# Varying a minibinder against a bacterial DinB-like protein

An arginine stands out from a run of small alanines on one helix of the target, a bacterial DinB-like domain-containing protein. That helix, a second helical stretch and nearby loop residues form the site for an 86-residue helical minibinder.

Target sequence: MLRHTLATLAYRGNKALQGAPPEFATYEAGRTPGQILAHICDLFDWALQLADGKHVWRDSTPQKWNADVARFFAGLEAFDQRLASGEPLGVEAERLFQGPVADALTHVGQIAMLRRMAGCPIPGENYFVAKIETGRVGADQAAPVREF

Starting binder sequence: GPGGPTKDEALAYLLRLYEAVMDFLEKNPGALSDEDIRKFALFMNMKRLKILAMKDGDFEEVMAQARAAYDAAMAKAEENARRMRQ

A model of the two together, with the target as the first chain:
């Protein structure tokens, strides 16, 4: 189900985003972590519009890191609530995954890699056993079950 | 243009209100509960999304709703910050 994928994004996103040092957002790697995070937030905006049958895309400028982290979770919650409403989707659920959701997962992975390159890595984790719960899309994620 | 704010101006306005609250909370940790922060962020996000989806219209109504949420969040945060200093 697509909603469980959003919960997975919340879990993995929370791990990659939280605890980053203040200077991480502007770490130079072609695209900064701040630019990537703003883009993920734009993907959630786009996904919600697509769910309503509208194609609305707008590139945002990065805000301060903590403001965009809050925006990340707000976008996930808005999208999760829309999916939970039971209202018909304006596009196929496969397209919502294929486009904005899969892109967001990829970009979370890029942020995790940039954490390592910037010297502030996150620990490896066995996400198969992680406590990822549909509807739990906020920063209040369960502790890892098996970290390395 | 003539007659009122453009879409770009309305979006910038909402962004400024959102950033002002987040900046205050960064300087005053705990001034809002996690639940209050979540509700504010979600509300502001939904208003921004509404502006994005509008072809035409009076952006001023949405901007006023965002300002009311900002005013309420800041009033609560400022009061809590004062109490934490006592």
């Amino acid at each position: 189900m697509l909603r469980h994928t959003l919960a997975t994004l919340a879990y993995r996103g929370n791990k990659a985003l939280q605890g980053a040092p203040p200077e991480f957002a502007t770490y130079e790697a072609g695209r900064t972590p701040g630019q990537i995070l703003a883009h993920i937030c734009d993907l959630f905006d786009w996904a919600l519009q697509l769910a309503d049958g509208k194609h609305v895309w707008r590139d945002s400028t990065p805000q301060k890191w903590n403001a965009d982290v809050a925006r990340f979770f707000a976008g996930l919650e808005a999208f999760d609530q829309r999916l939970a409403s039971g209202e018909p989707l304006g596009v196929e659920a496969e397209r919502l995954f294929q486009g904005p959701v899969a892109d967001a997962l990829t970009h979370v992975g890029q942020i995790a890699m940039l954490r390592r390159m910037a010297g502030c890595p996150i620990p490896g984790e066995n996400y198969f056993v992680a406590k990822i719960e549909t509807g739990r899309v906020g920063a209040d994620q369960a502790a890892p079950v098996r970290e390395f | 243009g003539p007659g009122g704010p453009t879409k770009d101006e309305a979006l910038a306005y909402l962004l400024r209100l959102y950033e002002a609250v987040m900046d205050f909370l960064e300087k005053n940790p705990g001034a809002l509960s996690d639940e209050d922060i979540r509700k504010f962020a979600l509300f502001m996000n939904m208003k921004r999304l509404k502006i994005l989806a509008m072809k035409d219209g009076d952006f001023e109504e949405v901007m006023a709703q965002a300002r009311a949420a900002y005013d309420a969040a800041m009033a609560k945060a400022e009061e809590n910050a004062r109490r934490m200093r006592q």

All structures and outcomes here come from model predictions, not from experiments.

The binder's first helix lies along target residues R58, Q63, K64, A67 and A70, and reaches the backbone of that arginine, R71. Its second helix meets target residues A74, E77 and A78, along with D45, L48 and Q49. Each design makes one substitution in the parent sequence, meaning the best sequence so far, and is compared with it.

## 1. M22F

With M22F, the predicted hold of the binder on the target tightens greatly. The methionine in binder helix 1 rests against target A67 and A70, and phenylalanine keeps both while also reaching N66. Alanines leave a helix surface fairly open, so a broad, rigid ring probably covers it better than a flexible chain does. This design becomes the parent sequence.

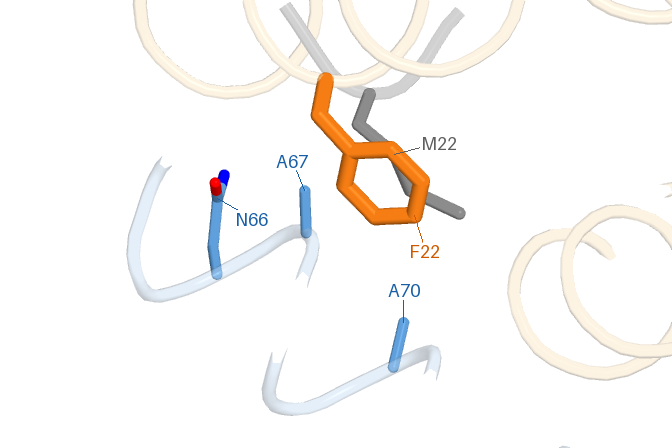
M22F, with the old side chain in gray, the new one in orange, and target N66, A67 and A70 in blue. Only one of the repeated predictions is pictured each time, with dashes for its possible hydrogen bonds; the text counts only contacts that most of the models share.

## 2. I37L

Predicted affinity for the I37L variant stays about the same. The isoleucine in binder helix 2 only grazes target A70, and leucine makes no lasting contact with the target. So marginal a contact appears to cost little when it goes. The parent sequence keeps I37.

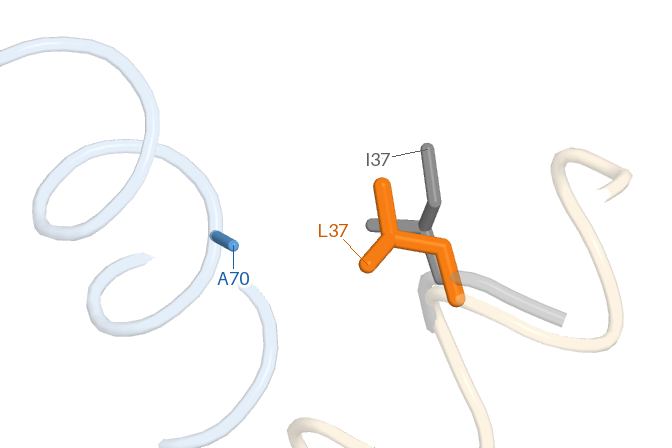
I37L beside target A70.

## 3. L42W

For the L42W variant, the computed binding affinity declines. The leucine in binder helix 2 lies against target E77 and A78. Tryptophan keeps E77 but trades A78 for Q81, a turn farther along the target helix. The large ring may be unable to settle as close to the alanine as leucine does, and L42 stays.

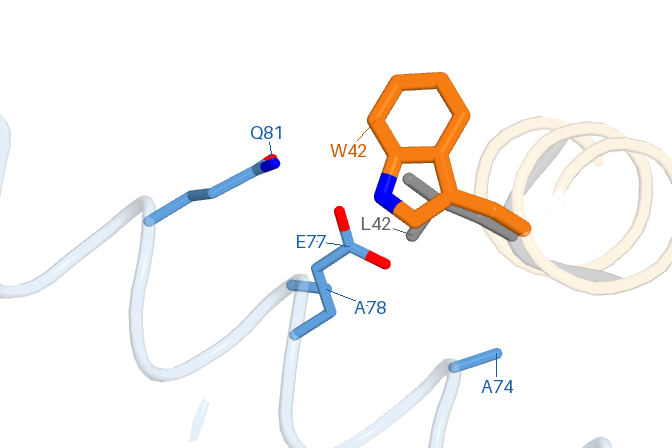
L42W with target A74, E77, A78 and Q81.

## 4. E26L

E26L leaves the modelled hold on the target essentially unchanged. The glutamate in binder helix 1 forms a salt bridge with target K64, whereas leucine leans against K64 and N66. Lysine has a long hydrocarbon stem as well as a charged tip, so nonpolar contact may make up for the lost charge pair. The substitution is not carried forward.

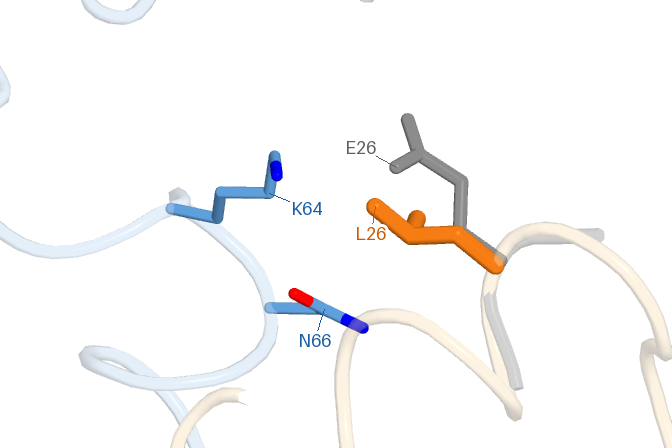
E26L next to target K64 and N66.

## 5. L49P

Predicted affinity for the L49P variant remains level. Both residues touch target D45 from binder helix 2, and the proline variant adds a backbone hydrogen bond to Q49. Elsewhere, binder E19 meets target K64, binder R48 pairs with target D42, and binder N45 shifts from target A74 to R71. Proline usually strains a helix, a cost these new contacts might offset. The parent sequence keeps L49.

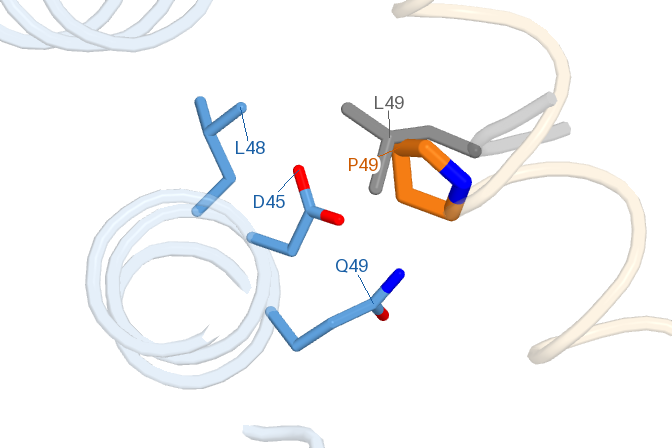
L49P among target D45, L48 and Q49.

## 6. Y18E

For the Y18E variant, the expected binding affinity falls. The tyrosine in binder helix 1 lies against target Q63 and A67 and hydrogen bonds to the backbone of A67 and R71. Glutamate merely brushes Q63, probably because it lacks both the ring's reach and the hydroxyl donor.

Binder K7 also comes near the like charge of target R58. New contacts from binder R48 to target R71 and from binder L49 to target Q49 apparently do not compensate, and Y18 stays.

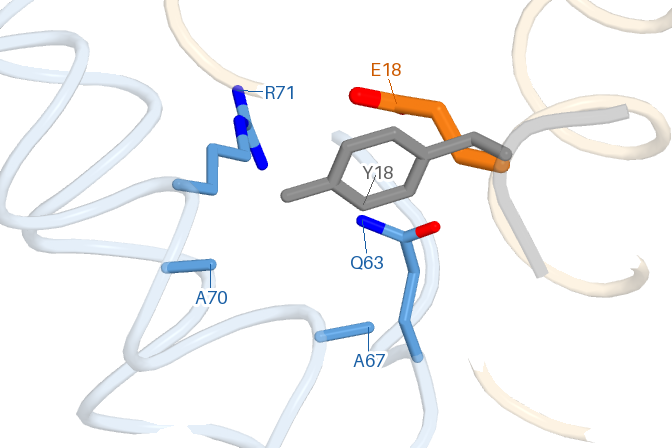
Y18E with target Q63, A67, A70 and R71.

## 7. A41Q

With A41Q, the predicted hold on the target loosens sharply. The alanine in binder helix 2 sits directly against target A70, while the glutamine variant cannot be placed reliably on the target. Contact between two alanines implies closely spaced helices, which likely leave no room for a long polar side chain. A41 is retained.

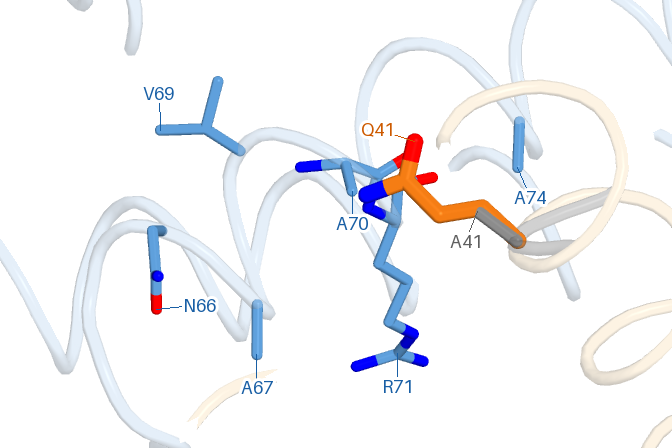
A41Q laid onto the parent's pose, with target N66, A67, V69, A70, R71 and A74.

## 8. F22T

Predicted affinity for the F22T variant goes down steeply. The phenylalanine in binder helix 1 spans target N66, A67 and A70. With threonine, the bound arrangement is too uncertain for contacts to be assigned. A short, partly polar side chain presumably cannot cover the same surface, and the parent sequence keeps F22.

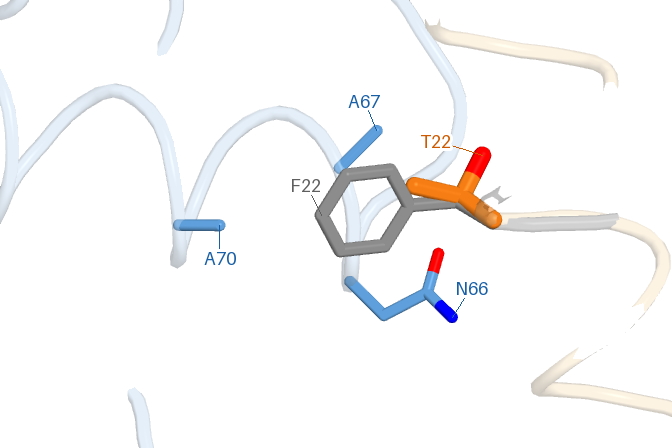
F22T overlaid on the parent's pose, with target N66, A67 and A70.

## 9. F22G

For the F22G variant, the computed binding affinity declines severely. Glycine removes the side chain that covers target N66, A67 and A70, and again no dependable bound arrangement emerges. The lost packing is a likely cause, and glycine's flexibility may also weaken binder helix 1. The design is set aside.

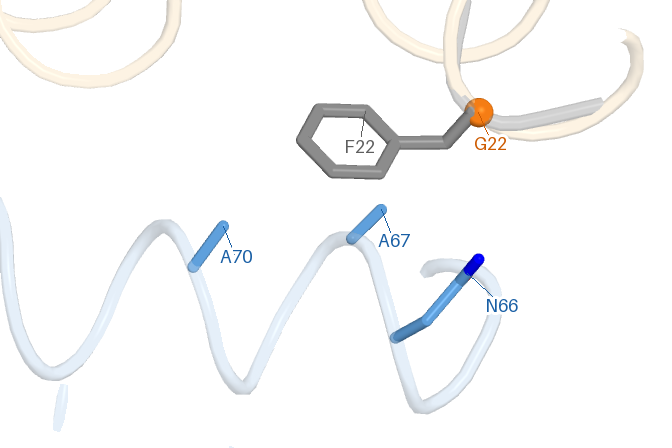
F22G superimposed on the parent's pose, with target N66, A67 and A70.

## 10. M84L

With M84L, the modelled hold on the target is much as before. This position lies in binder helix 3, where neither methionine nor leucine keeps contact with the target. A conservative exchange away from the interface has little obvious means of affecting it. M84 stays.

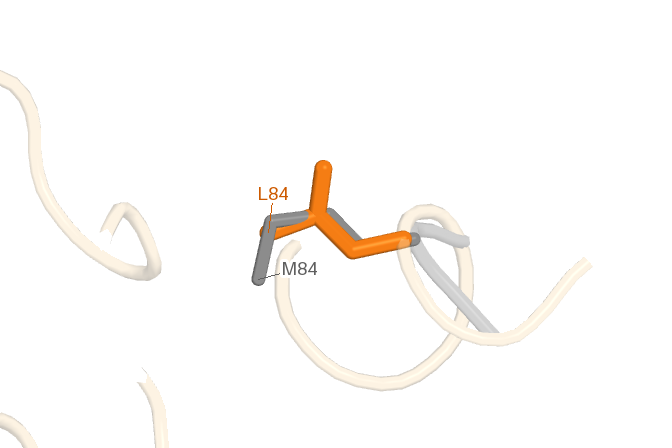
M84L, with no target residue near enough to be drawn.

## 11. Y18W

Predicted affinity for the Y18W variant drops a long way. In binder helix 1, tryptophan keeps the hydrogen bond to the backbone of target A67 and lies against A67, A70 and R71. It gives up tyrosine's contact with Q63 and the bond to the R71 backbone.

Other binder residues lose target partners too: F22 leaves N66, A41 leaves A70, and E26 loses its salt bridge with K64. Although binder L52 gains target D45 and V56, the pattern suggests that the larger ring pushes its neighbors out of position. Y18 is retained.

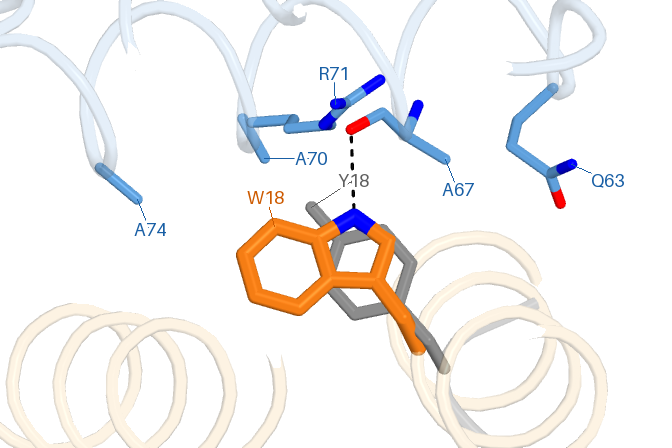
Y18W with target Q63, A67, A70, R71 and A74.

## 12. N45T

For the N45T variant, the predicted binding affinity improves. Asparagine and threonine both rest on target A74 from binder helix 2, so the direct contact does not explain the gain. The differences lie farther along that helix, where binder R48 now lies against target R71, binder L49 makes a backbone hydrogen bond to target Q49, and binder L52 reaches target D45.

Threonine is compact and carries a methyl group, which may suit the alanine surface and seat the helix better. This design, carrying M22F/N45T, becomes the parent sequence.

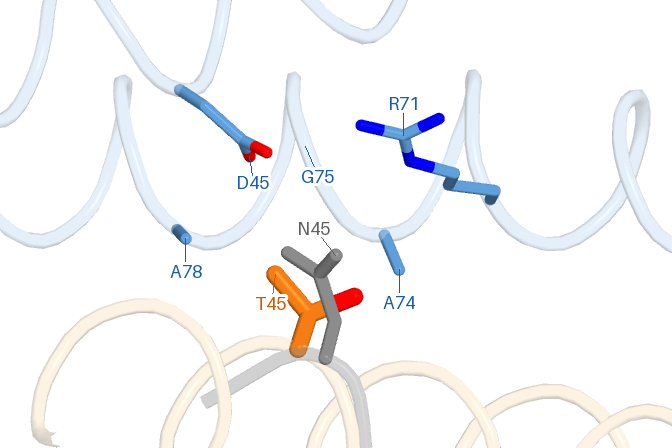
N45T with target D45, R71, A74, G75 and A78.

## 13. L49V

With L49V, the computed hold on the target hardly changes. Valine in binder helix 2 preserves leucine's contacts with target D45 and L48, as well as the backbone hydrogen bond to Q49. Together with the proline design, this suggests that the exact shape of the nonpolar side chain matters little here. L49 stays.

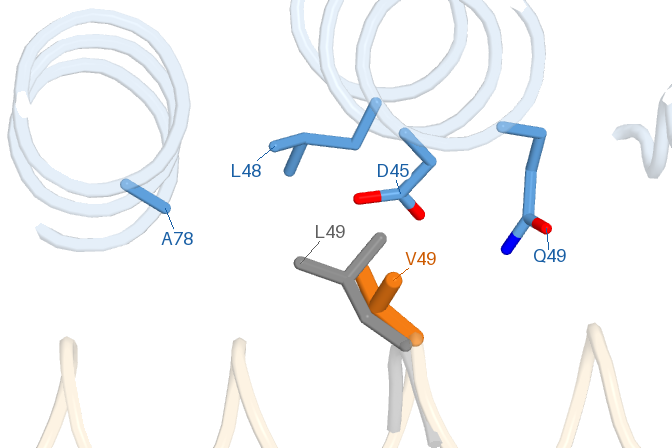
L49V among target D45, L48, Q49 and A78.

## 14. M46W

Predicted affinity for the M46W variant is about that of the parent sequence. The methionine in binder helix 2 scarcely reaches target A78, whereas tryptophan rests on it and hydrogen bonds to Q81. The contacts alone do not explain why this brings no gain, though a surface hydrogen bond often just replaces one made with water. M46 is kept.

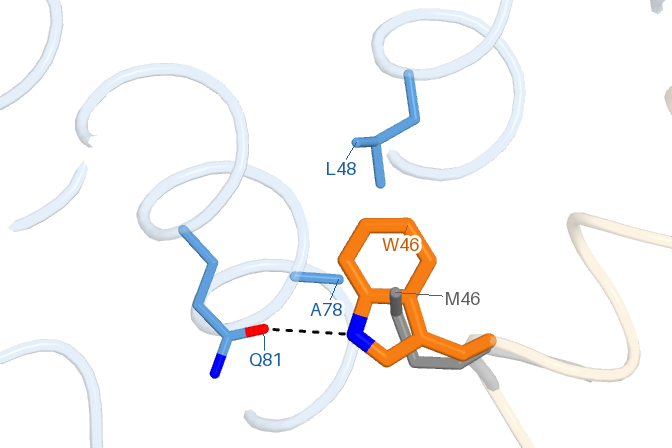
M46W near target L48, A78 and Q81.

## 15. F22G

For F22G, now made in the parent sequence carrying T45, the expected binding affinity again declines heavily. Phenylalanine covers target N66, A67 and A70, while glycine has no sustained contact with the target. The threonine in binder helix 2 apparently cannot make up for a missing ring in helix 1, and F22 stays.

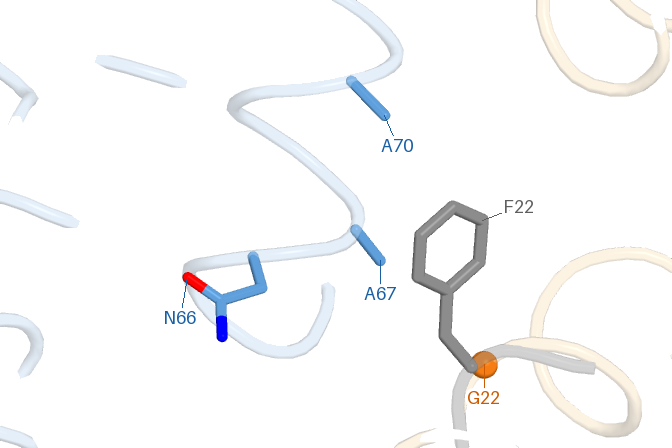
F22G opposite target N66, A67 and A70.

## 16. A41L

With A41L, the predicted hold on the target loosens greatly. Leucine still touches target A70, as alanine does, but along binder helix 2, T45 loses target A74 and R48 no longer lies against target R71. Binder R38 gains packing against target E77.

Since polar glutamine and nonpolar leucine both fare badly, size is the likely problem, with extra bulk wedging the helices apart. The parent sequence keeps A41.

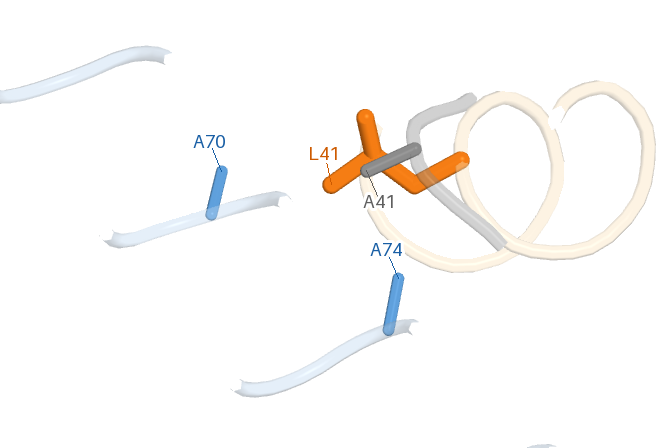
A41L facing target A70 and A74.

## 17. D8N

Predicted affinity for the D8N variant stays roughly where it was. The aspartate in binder helix 1 forms a salt bridge with R58 in a target loop, and the similarly shaped asparagine hydrogen bonds to the same arginine. A neutral polar partner seems to serve as well as a charged one. D8 remains.

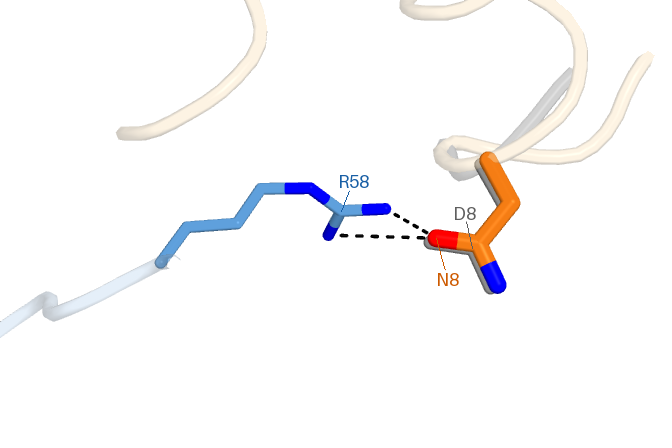
D8N beside target R58.

## 18. A53S

For the A53S variant, the modelled binding affinity holds steady. The alanine in binder helix 2 touches K54 in a target loop. Serine keeps that contact and adds a backbone hydrogen bond to the same residue, perhaps worth little in competition with water. The substitution is not carried forward.

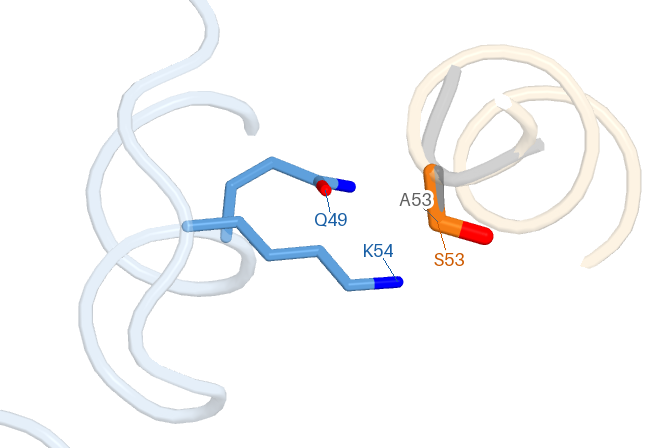
A53S with target Q49 and K54.

## What this target wants from a binder

The best design of the series is M22F/N45T, which is predicted to bind far better than the starting sequence.

Final binder sequence: GPGGPTKDEALAYLLRLYEAVFDFLEKNPGALSDEDIRKFALFMTMKRLKILAMKDGDFEEVMAQARAAYDAAMAKAEENARRMRQ

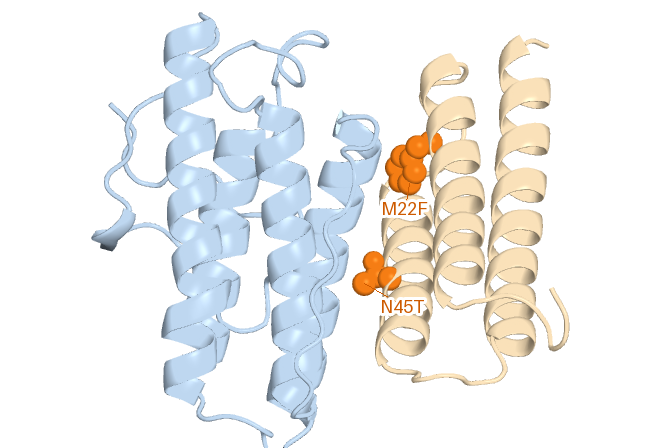
The whole final complex, with the target in pale blue, the binder in pale orange and the M22F/N45T side chains as orange spheres.

The predictions favor a close fit to the target's alanine-rich helix. In binder helix 1, that means phenylalanine at position 22 to cover target N66, A67 and A70, and tyrosine at position 18 to hydrogen bond to the backbone of target A67 and R71. In binder helix 2, they favor a tiny alanine at 41 opposite target A70, a medium-sized leucine at 42 against target E77 and A78, and a compact threonine at 45 over target A74.

Around this core, the final design has salt bridges from binder D8 to target R58, from binder D23 and E26 to target K64, from binder R38 to target E77, and from binder R48 to target D45. Only D8 and E26 are varied, and each can lose its charge with little predicted effect. Binder positions 37, 46, 49, 53 and 84 also tolerate the substitutions tried, and extra hydrogen bonds at 46 or 53 bring no clear benefit.

The changes to avoid, according to the predictions, are shrinking binder F22 to threonine or glycine, exchanging Y18 for glutamate or tryptophan, and adding bulk at A41 or L42. At this site they favor side chains sized to the space available over ones that simply offer more surface.